Human retinol-binding protein 1 carries vitamin A inside cells. The site in question was a mostly helical patch with adjoining loops, where hydrophobic side chains lay among charged ones.

Target sequence: MPVDFTGYWKMLVNENFEEYLRALDVNVALRKIANLLKPDKEIVQDGDHMIIRTLSTFRNYIMDFQVGKEFEEDLTGIDDRKCMTTVSWDGDKLQCVQKGEKEGRGWTQWIEGDELHLEMRVEGVVCKQVFKKVQ

The binder was an antibody Fv with these starting sequences: VH: EVQLVESGGGLVQPGGSLKLSCAASGFTISKYVMNWVRQAPGKGLEWVARIDDEDTGSDTYYADSVKDRFTISRDDSKNTAYLQMNNLKTEDTAVYYCARDLQVPDDDGSYWGQGTLVTVSS VL: QTVVTQEPSLTVSPGGTVTLTCGSSTGAVGDGHLANWVQQKPGQAPRGLIGSKNKRYSGTPARFSGSLLGGKAALTLSGVQPEDEAEYYCLLIYGKNEVFGGGTKLTVL

This is the structural model for those sequences.
């Protein structure tokens, strides 16, 4: 059976997020706000179709995509870039490549027990997040 | 009381250089984001440069119109920010303000100095 | 290059209500653009009024409020006073850059 990310996930760990945002040229004021947040993840997986909602009291960010199909990702209000983004399977992990101005931008997401693990990368900087399933 | 006092403005010929100072009192300058903003005669405000607080690495950023000609810096021992302006052009003629925290404040807000006039003319 | 657009001028009667807007050439203005509002009275240095979209700085009268409205940042003055006659600038964050709007000249008649 393929891995099913469906669920509601609450943040436990957010390592090196400041440096990740700094590498994206995010303004220091917005970085300070973002580091105080503990966003939830709400994921719905229906075959190839995946919706990942990142939910916080400041704002929400929603990815709605087909695995394996490139789409334009609009990061307005984050680092104000657009990327040509592809999410694909690598074994039991989701691999995301965000092609654009910044080199090596992407993320990897996987499950360990009841934990959702997310590794975000840009220009050699790595941010690690861990979420706990609550539904 | 928070105060910012700009100095160093004056008359300069095109191609010349000036260094502006922004002396801060009532707060520790290295703990805050500091900006330079200019206003050409009869015109609106234009952001020029920023130096971020020490705790986030003191990164510097510049408007495209001044990039590679202007340098923002900070001297913590003098509680003073600077704007080194090289290769001045007539379009750089403006009143130059320094300002604390033009973005989201978690504190009481942004503070502005009185400005210092730079005139670039032959 | 991002252009931030404000009404060039607006007129309001004393006691009236007026809303100034701040739009962006690149799309909708959102929470992540951290709109700031700056007042400049004739012959004076600028003064910060509102930051983080809707937070009044110390000394800003309660009649000033900030919001997001229809994909723009907005500054609303309710119960306008003669001393509110000034030029109002918005400032938006775009990545590592900061962009001022062209300013709105508010006349109180």
């Amino acid at each position: 059976m393929p891995v099913d990310f469906t669920g509601y996930w609450k943040m436990l760990v957010n390592e090196n997020f400041e440096e990740y945002l700094r590498a994206l040229d995010v303004n220091v004021a917005l970085r300070k706000i973002a580091n105080l947040l503990k966003p939830d993840k709400e994921i719905v997986q229906d075959g190839d179709h995946m919706i990942i909602r990142t939910l916080s009291t400041f704002r929400n960010y929603i990815m709605d995509f087909q695995v394996g199909k490139e789409f334009e990702e609009d990061l307005t209000g984050i680092d104000d870039r657009k990327c040509m983004t592809t999410v694909s399977w690598d074994g039991d992990k989701l691999q995301c490549v965000q092609k654009g101005e910044k080199e090596g931008r992407g993320w990897t997401q996987w499950i360990e027990g009841d934990e959702l693990h997310l590794e975000m990368r840009v220009e050699g900087v790595v941010c690690k997040q861990v979420f706990k399933k609550v539904q | 009381e928070v105060q910012l006092v700009e100095s160093g403005g004056g008359l300069v010929q095109p191609g010349g250089s000036l260094k502006l100072s922004c002396a801060a009192s009532g707060f520790t300058i290295s703990k805050y984001v500091m900006n330079w903003v200019r206003q050409a005669p009869g015109k609106g405000l234009e952001w020029v440069a920023r130096i971020d607080d020490e705790d986030t690495g003191s990164d510097t950023y510049y408007a495209d119109s001044v990039k590679d000609r202007f340098t923002i810096s900070r001297d913590d021992s003098k509680n003073t920010a600077y704007l080194q302006m090289n290769n001045l052009k007539t379009e750089d003629t403006a009143v130059y303000y320094c300002a604390r925290d033009l973005q989201v404040p978690d504190d009481d807000g942004s503070y502005w100095g009185q400005g210092t006039l730079v005139t670039v003319s032959s | 290059q991002t252009v931030v657009t404000q009404e060039p001028s607006l007129t309001v009667s004393p006691g009236g209500t007026v809303t100034l807007t701040c739009g962006s050439s690149t799309g909708a203005v959102g929470d992540g653009h951290l709109a700031n509002w700056v007042q400049q009275k004739p012959g004076q240095a600028p003064r910060g009024l509102i930051g983080s979209k809707n937070k009044r700085y110390s000394g800003t009268p309660a009649r000033f409020s900030g919001s997001l409205l229809g994909g723009k940042a907005a500054l609303t003055l309710s119960g306008v006073q003669p001393e509110d006659e000034a030029e109002y600038y918005c400032l938006l964050i775009y990545g590592k850059n900061e962009v001022f709007g062209g300013g709105t000249k508010l006349t109180v008649l």

Residues are numbered sequentially along each chain, and the antibody's are labelled heavy or light. Every structure and outcome here was predicted by computer, and none was tested experimentally.

## Mutant 1: heavy D59A and V104Y, light K96H

At the start, heavy Asp59 formed a salt bridge with target Arg22, heavy Val104 rested on target Ala29, and light Lys96 lay against target Asp25, their backbones hydrogen-bonded. The predicted binding verdict on replacing all three: improved, making this the running best.

Light His96 touched target Asp25 and bonded to its backbone, while neither new heavy residue held a steady contact. Light Gly95 switched its backbone hydrogen bond from target Asp80 to Asn27. No single substitution could be credited.

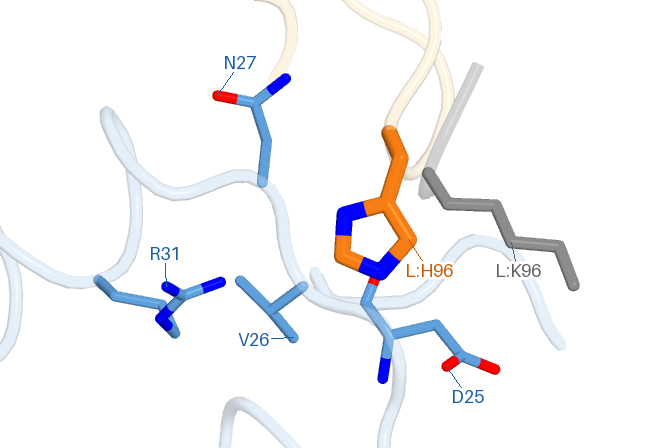
Light K96H near target Asp25, Val26, Asn27 and Arg31, with the old side chain gray, the new one orange and target residues blue. Dashes in these pictures mark polar contacts in a single prediction; the text counts only contacts that most of the models share.

## Mutant 2: light I93V

Light Ile93, in CDR-L3, touched target Asn27 and Leu30. With valine there, the prediction was that the antibody would probably bind less strongly. The shorter side chain reached only target Asn27, and contacts gained elsewhere may not have repaid the lost hydrophobic packing.

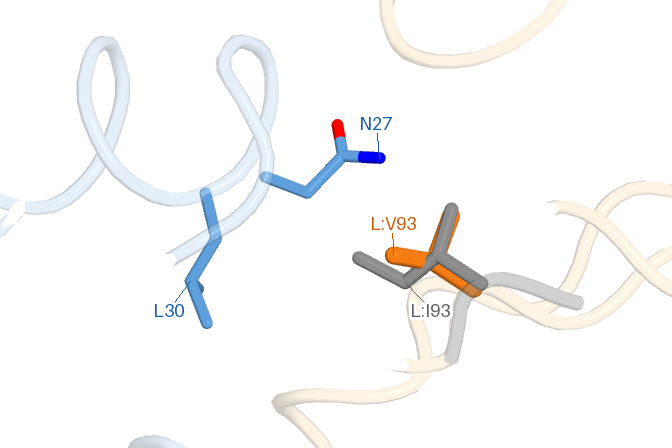
Light I93V beside target Asn27 and Leu30.

## Mutant 3: heavy Q103Y

Heavy Gln103, in CDR-H3, only grazed target Ala29. In summary, tyrosine was a predicted setback. Its ring made fuller contact with that alanine, so the contacts did not explain the decline.

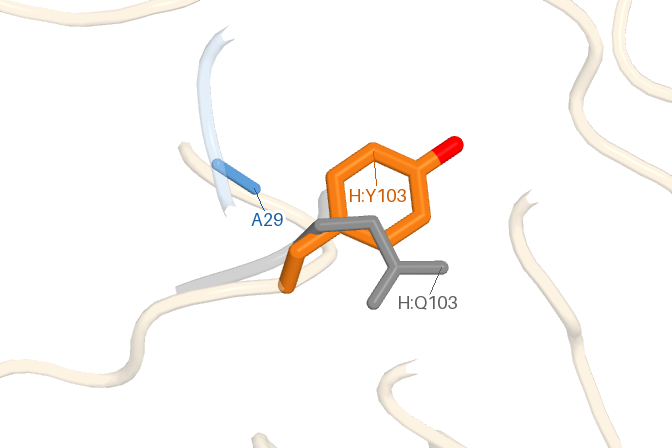
Heavy Q103Y beside target Ala29.

## Mutant 4: heavy D52L

Heavy Asp52, in CDR-H2, sat against target Val28. The computed verdict on leucine: binding worsened greatly. The antibody could no longer be placed reliably on the target. Leucine might seem a natural partner for valine, but the small, polar aspartate may have supported the loop's shape.

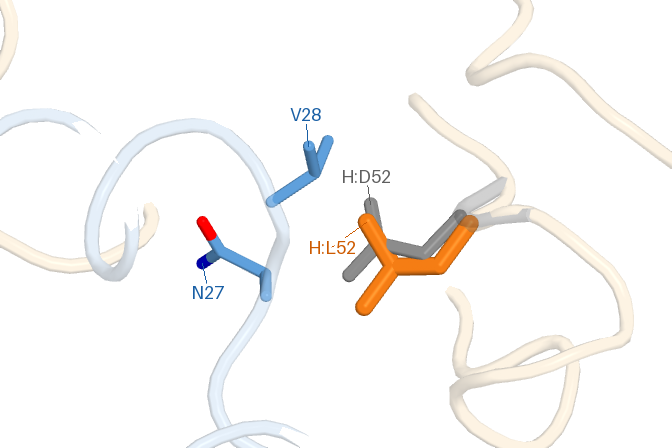
Heavy D52L near target Asn27 and Val28, with the old binder laid onto the new pose.

## Mutant 5: heavy V33Q

Heavy Val33, in CDR-H1, also leaned on target Val28. Given glutamine instead, the antibody was expected to bind less strongly. Glutamine merely brushed that valine, and light His96 lost its packing against target Asp25. A flexible, polar side chain was probably a poor replacement for a compact hydrophobic one.

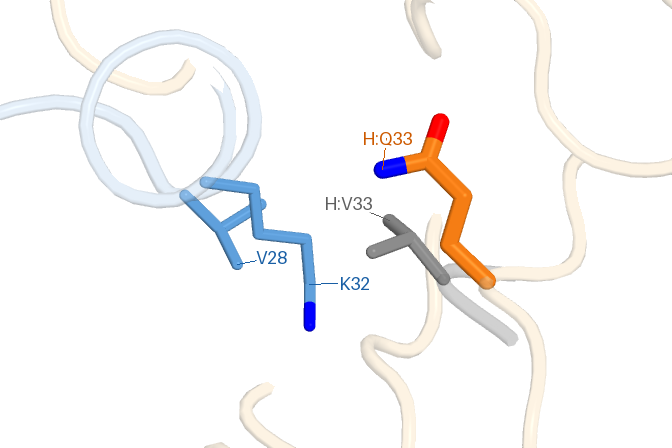
Heavy V33Q with target Val28 and Lys32.

## Mutant 6: heavy A59D

Heavy Ala59, in CDR-H2, had no lasting contact with the target, and this substitution restored the original aspartate. The modelled result, in short, was an improvement, and it became the running best.

The salt bridge to target Arg22 returned, which likely explained the gain. The first mutant had apparently advanced despite losing it, a reminder that a successful combination can hide a harmful member.

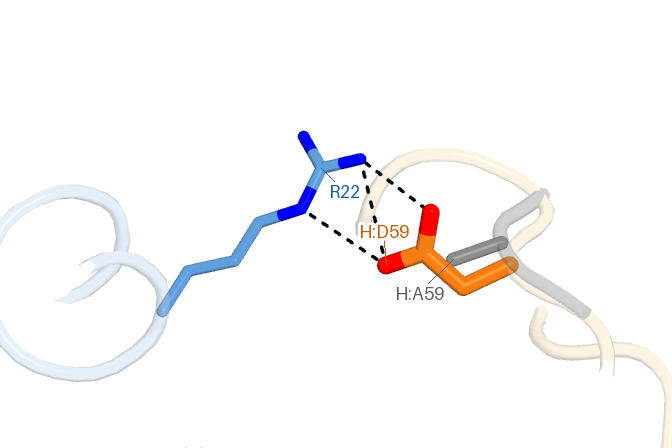
Heavy A59D beside target Arg22.

## Mutant 7: light H96R

Light His96, in CDR-L3, lay against target Asp25 and hydrogen-bonded to its backbone. The verdict on arginine: predicted binding worsened sharply.

Arginine formed a salt bridge with target Asp25, but gave up the backbone bond and brought its positive charge near target Arg81. Despite some gains elsewhere, heavy Val33 and Thr56 lost contacts too. Repulsion and these losses together may have outweighed the new bridge.

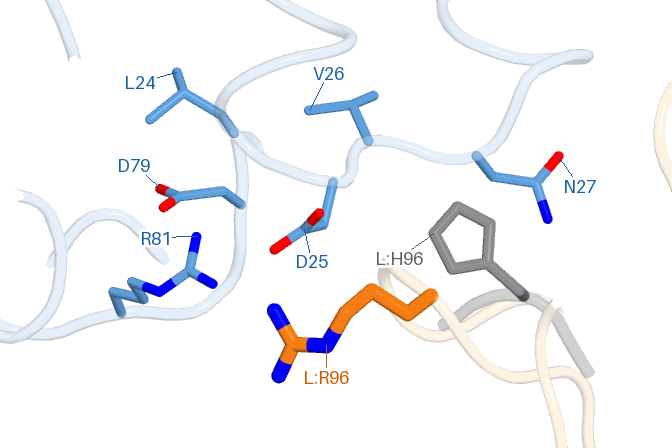
Light H96R among target Asp25, Asn27, Asp79 and Arg81.

## Mutant 8: light H96I

The same histidine, partner to target Asp25, was next replaced by isoleucine. So edited, the antibody was predicted to bind less strongly.

Isoleucine kept the packing, but its side chain could not form a hydrogen bond. Heavy Val33 and Thr56 again lost contacts while others appeared. Since no charge was added, the result suggested that histidine's bond had value of its own.

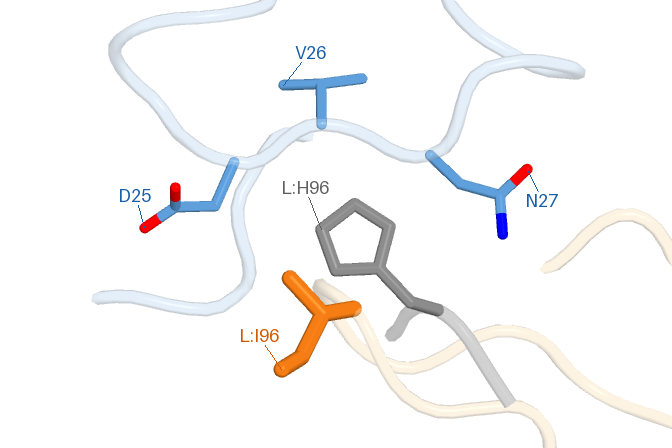
Light H96I with target Asp25, Val26 and Asn27.

## Mutant 9: heavy T56D

Heavy Thr56, in CDR-H2, touched target Glu18 and Val28, and its backbone bonded to target Arg31. Aspartate here amounted to a large predicted setback.

It formed salt bridges with target Arg22, Arg31 and Lys32, yet sat close to the negatively charged target Glu18. Meanwhile heavy Val33, light Ile93 and light His96 each lost an interaction. Repulsion and a disturbed fit plausibly cost more than the bridges returned.

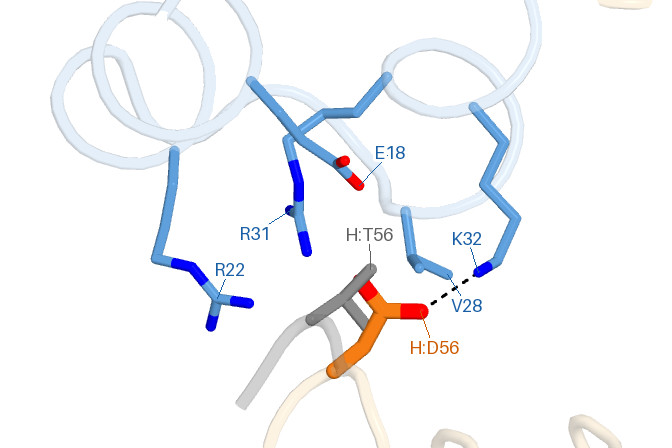
Heavy T56D amid target Glu18, Arg22, Val28, Arg31 and Lys32.

## Mutant 10: light K53L, G95N and H96R

Light Lys53, in CDR-L2, had no stable target partner. The backbone of light Gly95 bonded to target Asn27, and light His96 held target Asp25. The computed binding verdict on the trio: worsened.

Light Leu53 found no partner either, while light Asn95 engaged target Val26, Asn27, Asp79 and Asp80. Light Arg96 again lacked the backbone bond and approached target Arg81, and some packing on target Glu18, Val28 and Leu30 disappeared. Arginine was a reasonable suspect, though the three effects could not be separated.

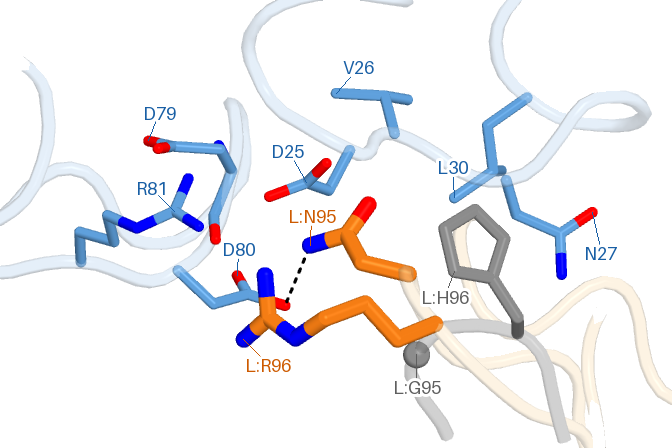
Light G95N and H96R near target Asp25, Val26, Asn27, Asp79, Asp80 and Arg81.

## Mutant 11: heavy T56S

Heavy Thr56 still rested against target Glu18 and Val28 and bonded to target Arg31. With serine in its place, the antibody was expected to bind slightly more strongly, and this became the running best.

Serine kept only the backbone bond to target Arg31. Threonine's extra packing was apparently dispensable, and a small, neutral residue may have sat more comfortably among these mixed charges.

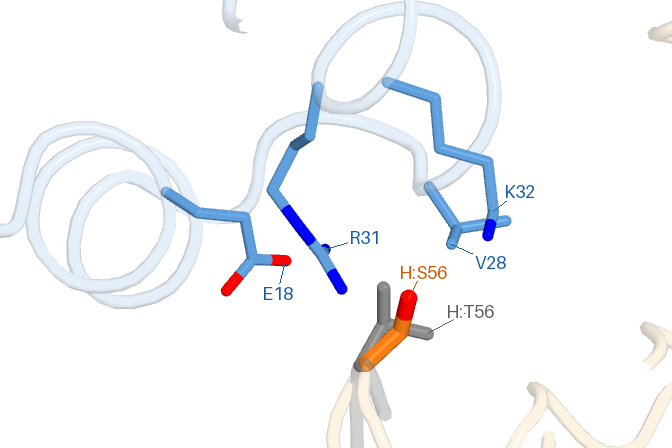
Heavy T56S with target Glu18, Val28, Arg31 and Lys32.

## Mutant 12: heavy R50S, D52F and Q103M

Heavy Arg50 skimmed target Asn27 and Val28, heavy Asp52 pressed on that same valine, and heavy Gln103 just reached target Ala29. Taken together, the substitutions were a severe predicted setback.

No trustworthy arrangement of the complex emerged. This echoed heavy D52L and was consistent with bulky hydrophobic residues being unwelcome at that position, although the other two substitutions could have contributed.

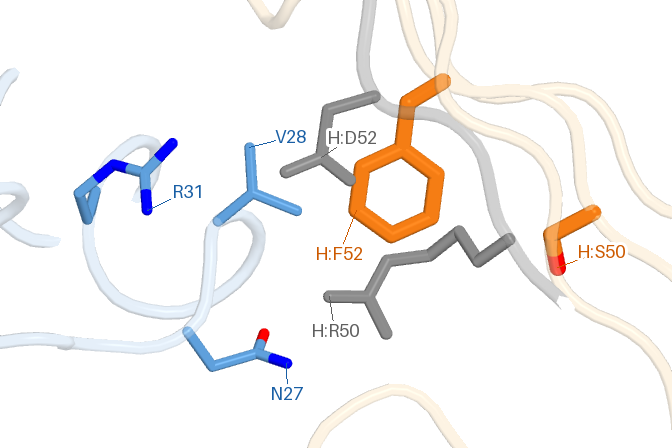
Heavy D52F and R50S near target Asn27, Val28 and Arg31.

## Mutant 13: light I93V

Light Ile93, still touching target Asn27 and Leu30, was shortened again, now in a design carrying heavy Ser56. The predicted binding verdict: steady, leaving the running best unchanged.

Valine once more lost target Leu30, and light Leu34 slipped off target Phe58. A new salt bridge between heavy Asp52 and target Arg31 may have compensated. In neither background did valine offer an advantage.

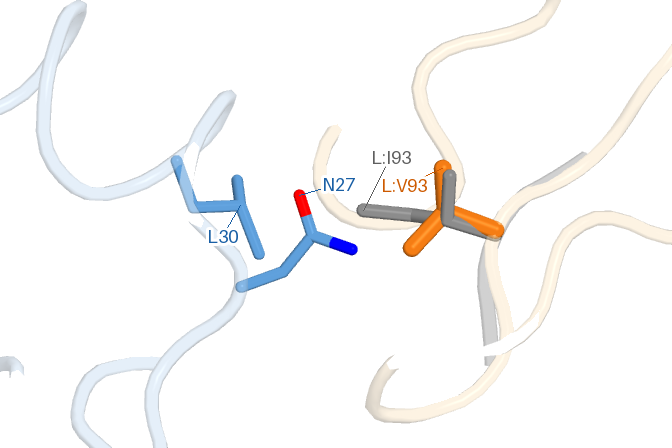
Light I93V next to target Asn27 and Leu30.

## Mutant 14: light H96L

Light His96, with its hydrogen bond to the backbone of target Asp25, was exchanged for leucine. With this change, the modelled antibody bound less strongly.

Like isoleucine, leucine preserved the packing but not the bond. The shifts elsewhere matched those in the preceding, neutral mutant, which pointed to the missing hydrogen bond as the likely cost.

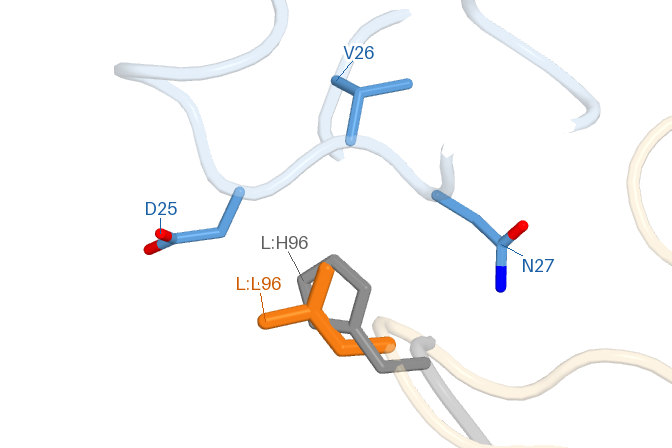
Light H96L with target Asp25, Val26 and Asn27.

## Mutant 15: heavy G109I, light A35V and H96R

Neither heavy Gly109 in CDR-H3 nor light Ala35 in CDR-L1 touched the target consistently, whereas light His96 engaged target Asp25. In sum, the three substitutions were predicted to be neutral, and they were not carried forward.

Heavy Ile109 and light Val35 made no steady contacts. Light Arg96 again neared the like charge of target Arg81, but now packed against it as well as target Asp25 and Asp79, with hydrogen bonds to target Asp79 and Asp80. The heavy chain both gained and lost contacts. This altered fit may have offset arginine's earlier penalty, though which change allowed it was unclear.

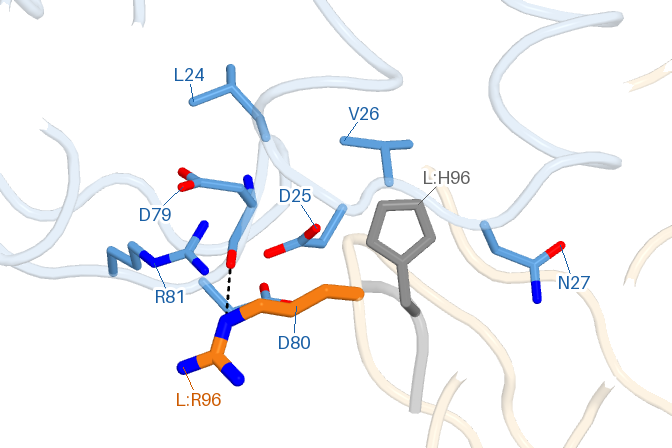
Light H96R among target Asp25, Asp79, Asp80 and Arg81, with the old binder laid onto the new pose.

## The final design

The best design overall was mutant 11, which differed from the start by heavy T56S, heavy V104Y and light K96H. Its predicted binding was far better than the starting antibody's, with moderate confidence in the modelled interface.

Final sequences: VH: EVQLVESGGGLVQPGGSLKLSCAASGFTISKYVMNWVRQAPGKGLEWVARIDDEDSGSDTYYADSVKDRFTISRDDSKNTAYLQMNNLKTEDTAVYYCARDLQYPDDDGSYWGQGTLVTVSS VL: QTVVTQEPSLTVSPGGTVTLTCGSSTGAVGDGHLANWVQQKPGQAPRGLIGSKNKRYSGTPARFSGSLLGGKAALTLSGVQPEDEAEYYCLLIYGHNEVFGGGTKLTVL

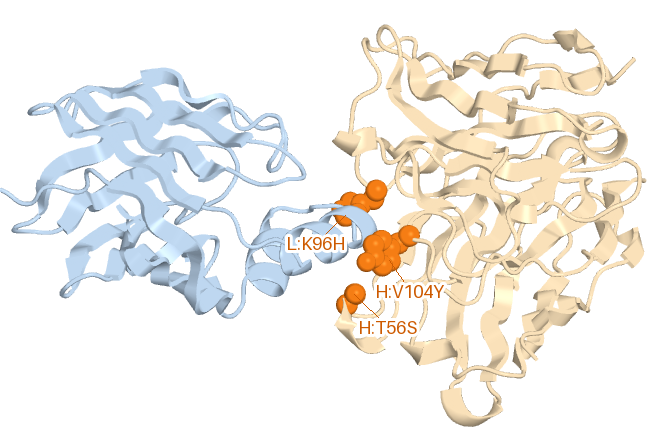
The whole final complex, with the target pale blue, the binder pale orange and side chains that differ from the start as orange spheres.

## What this target wants

The predictions favored hydrophobic packing along the target's helix. Heavy Val33 met target Val28, light Ile93 reached target Leu30, and light Leu34 covered target Ala29, Leu30, Ile33 and the nearby loop's Phe58. Heavy Tyr104 ended up against target Ile33, although its contribution was never isolated.

Around that core, they favored well-placed polar residues. Heavy Asp59 paired with target Arg22, and heavy Asp53, never varied, paired with target Lys32. Heavy position 52 did best as aspartate and heavy position 56 as a small, neutral serine. In CDR-L3, light Gly95 bonded to target Asn27, and light His96, bonded to the backbone of target Asp25, outperformed every single substitution made from it.

They argued against bulky hydrophobic residues at heavy 52, glutamine at heavy 33, tyrosine at heavy 103 and aliphatic side chains at light 96. Added charge was also risky near a like charge, as with heavy Asp56 by target Glu18 or light Arg96 by target Arg81, even when it brought new salt bridges.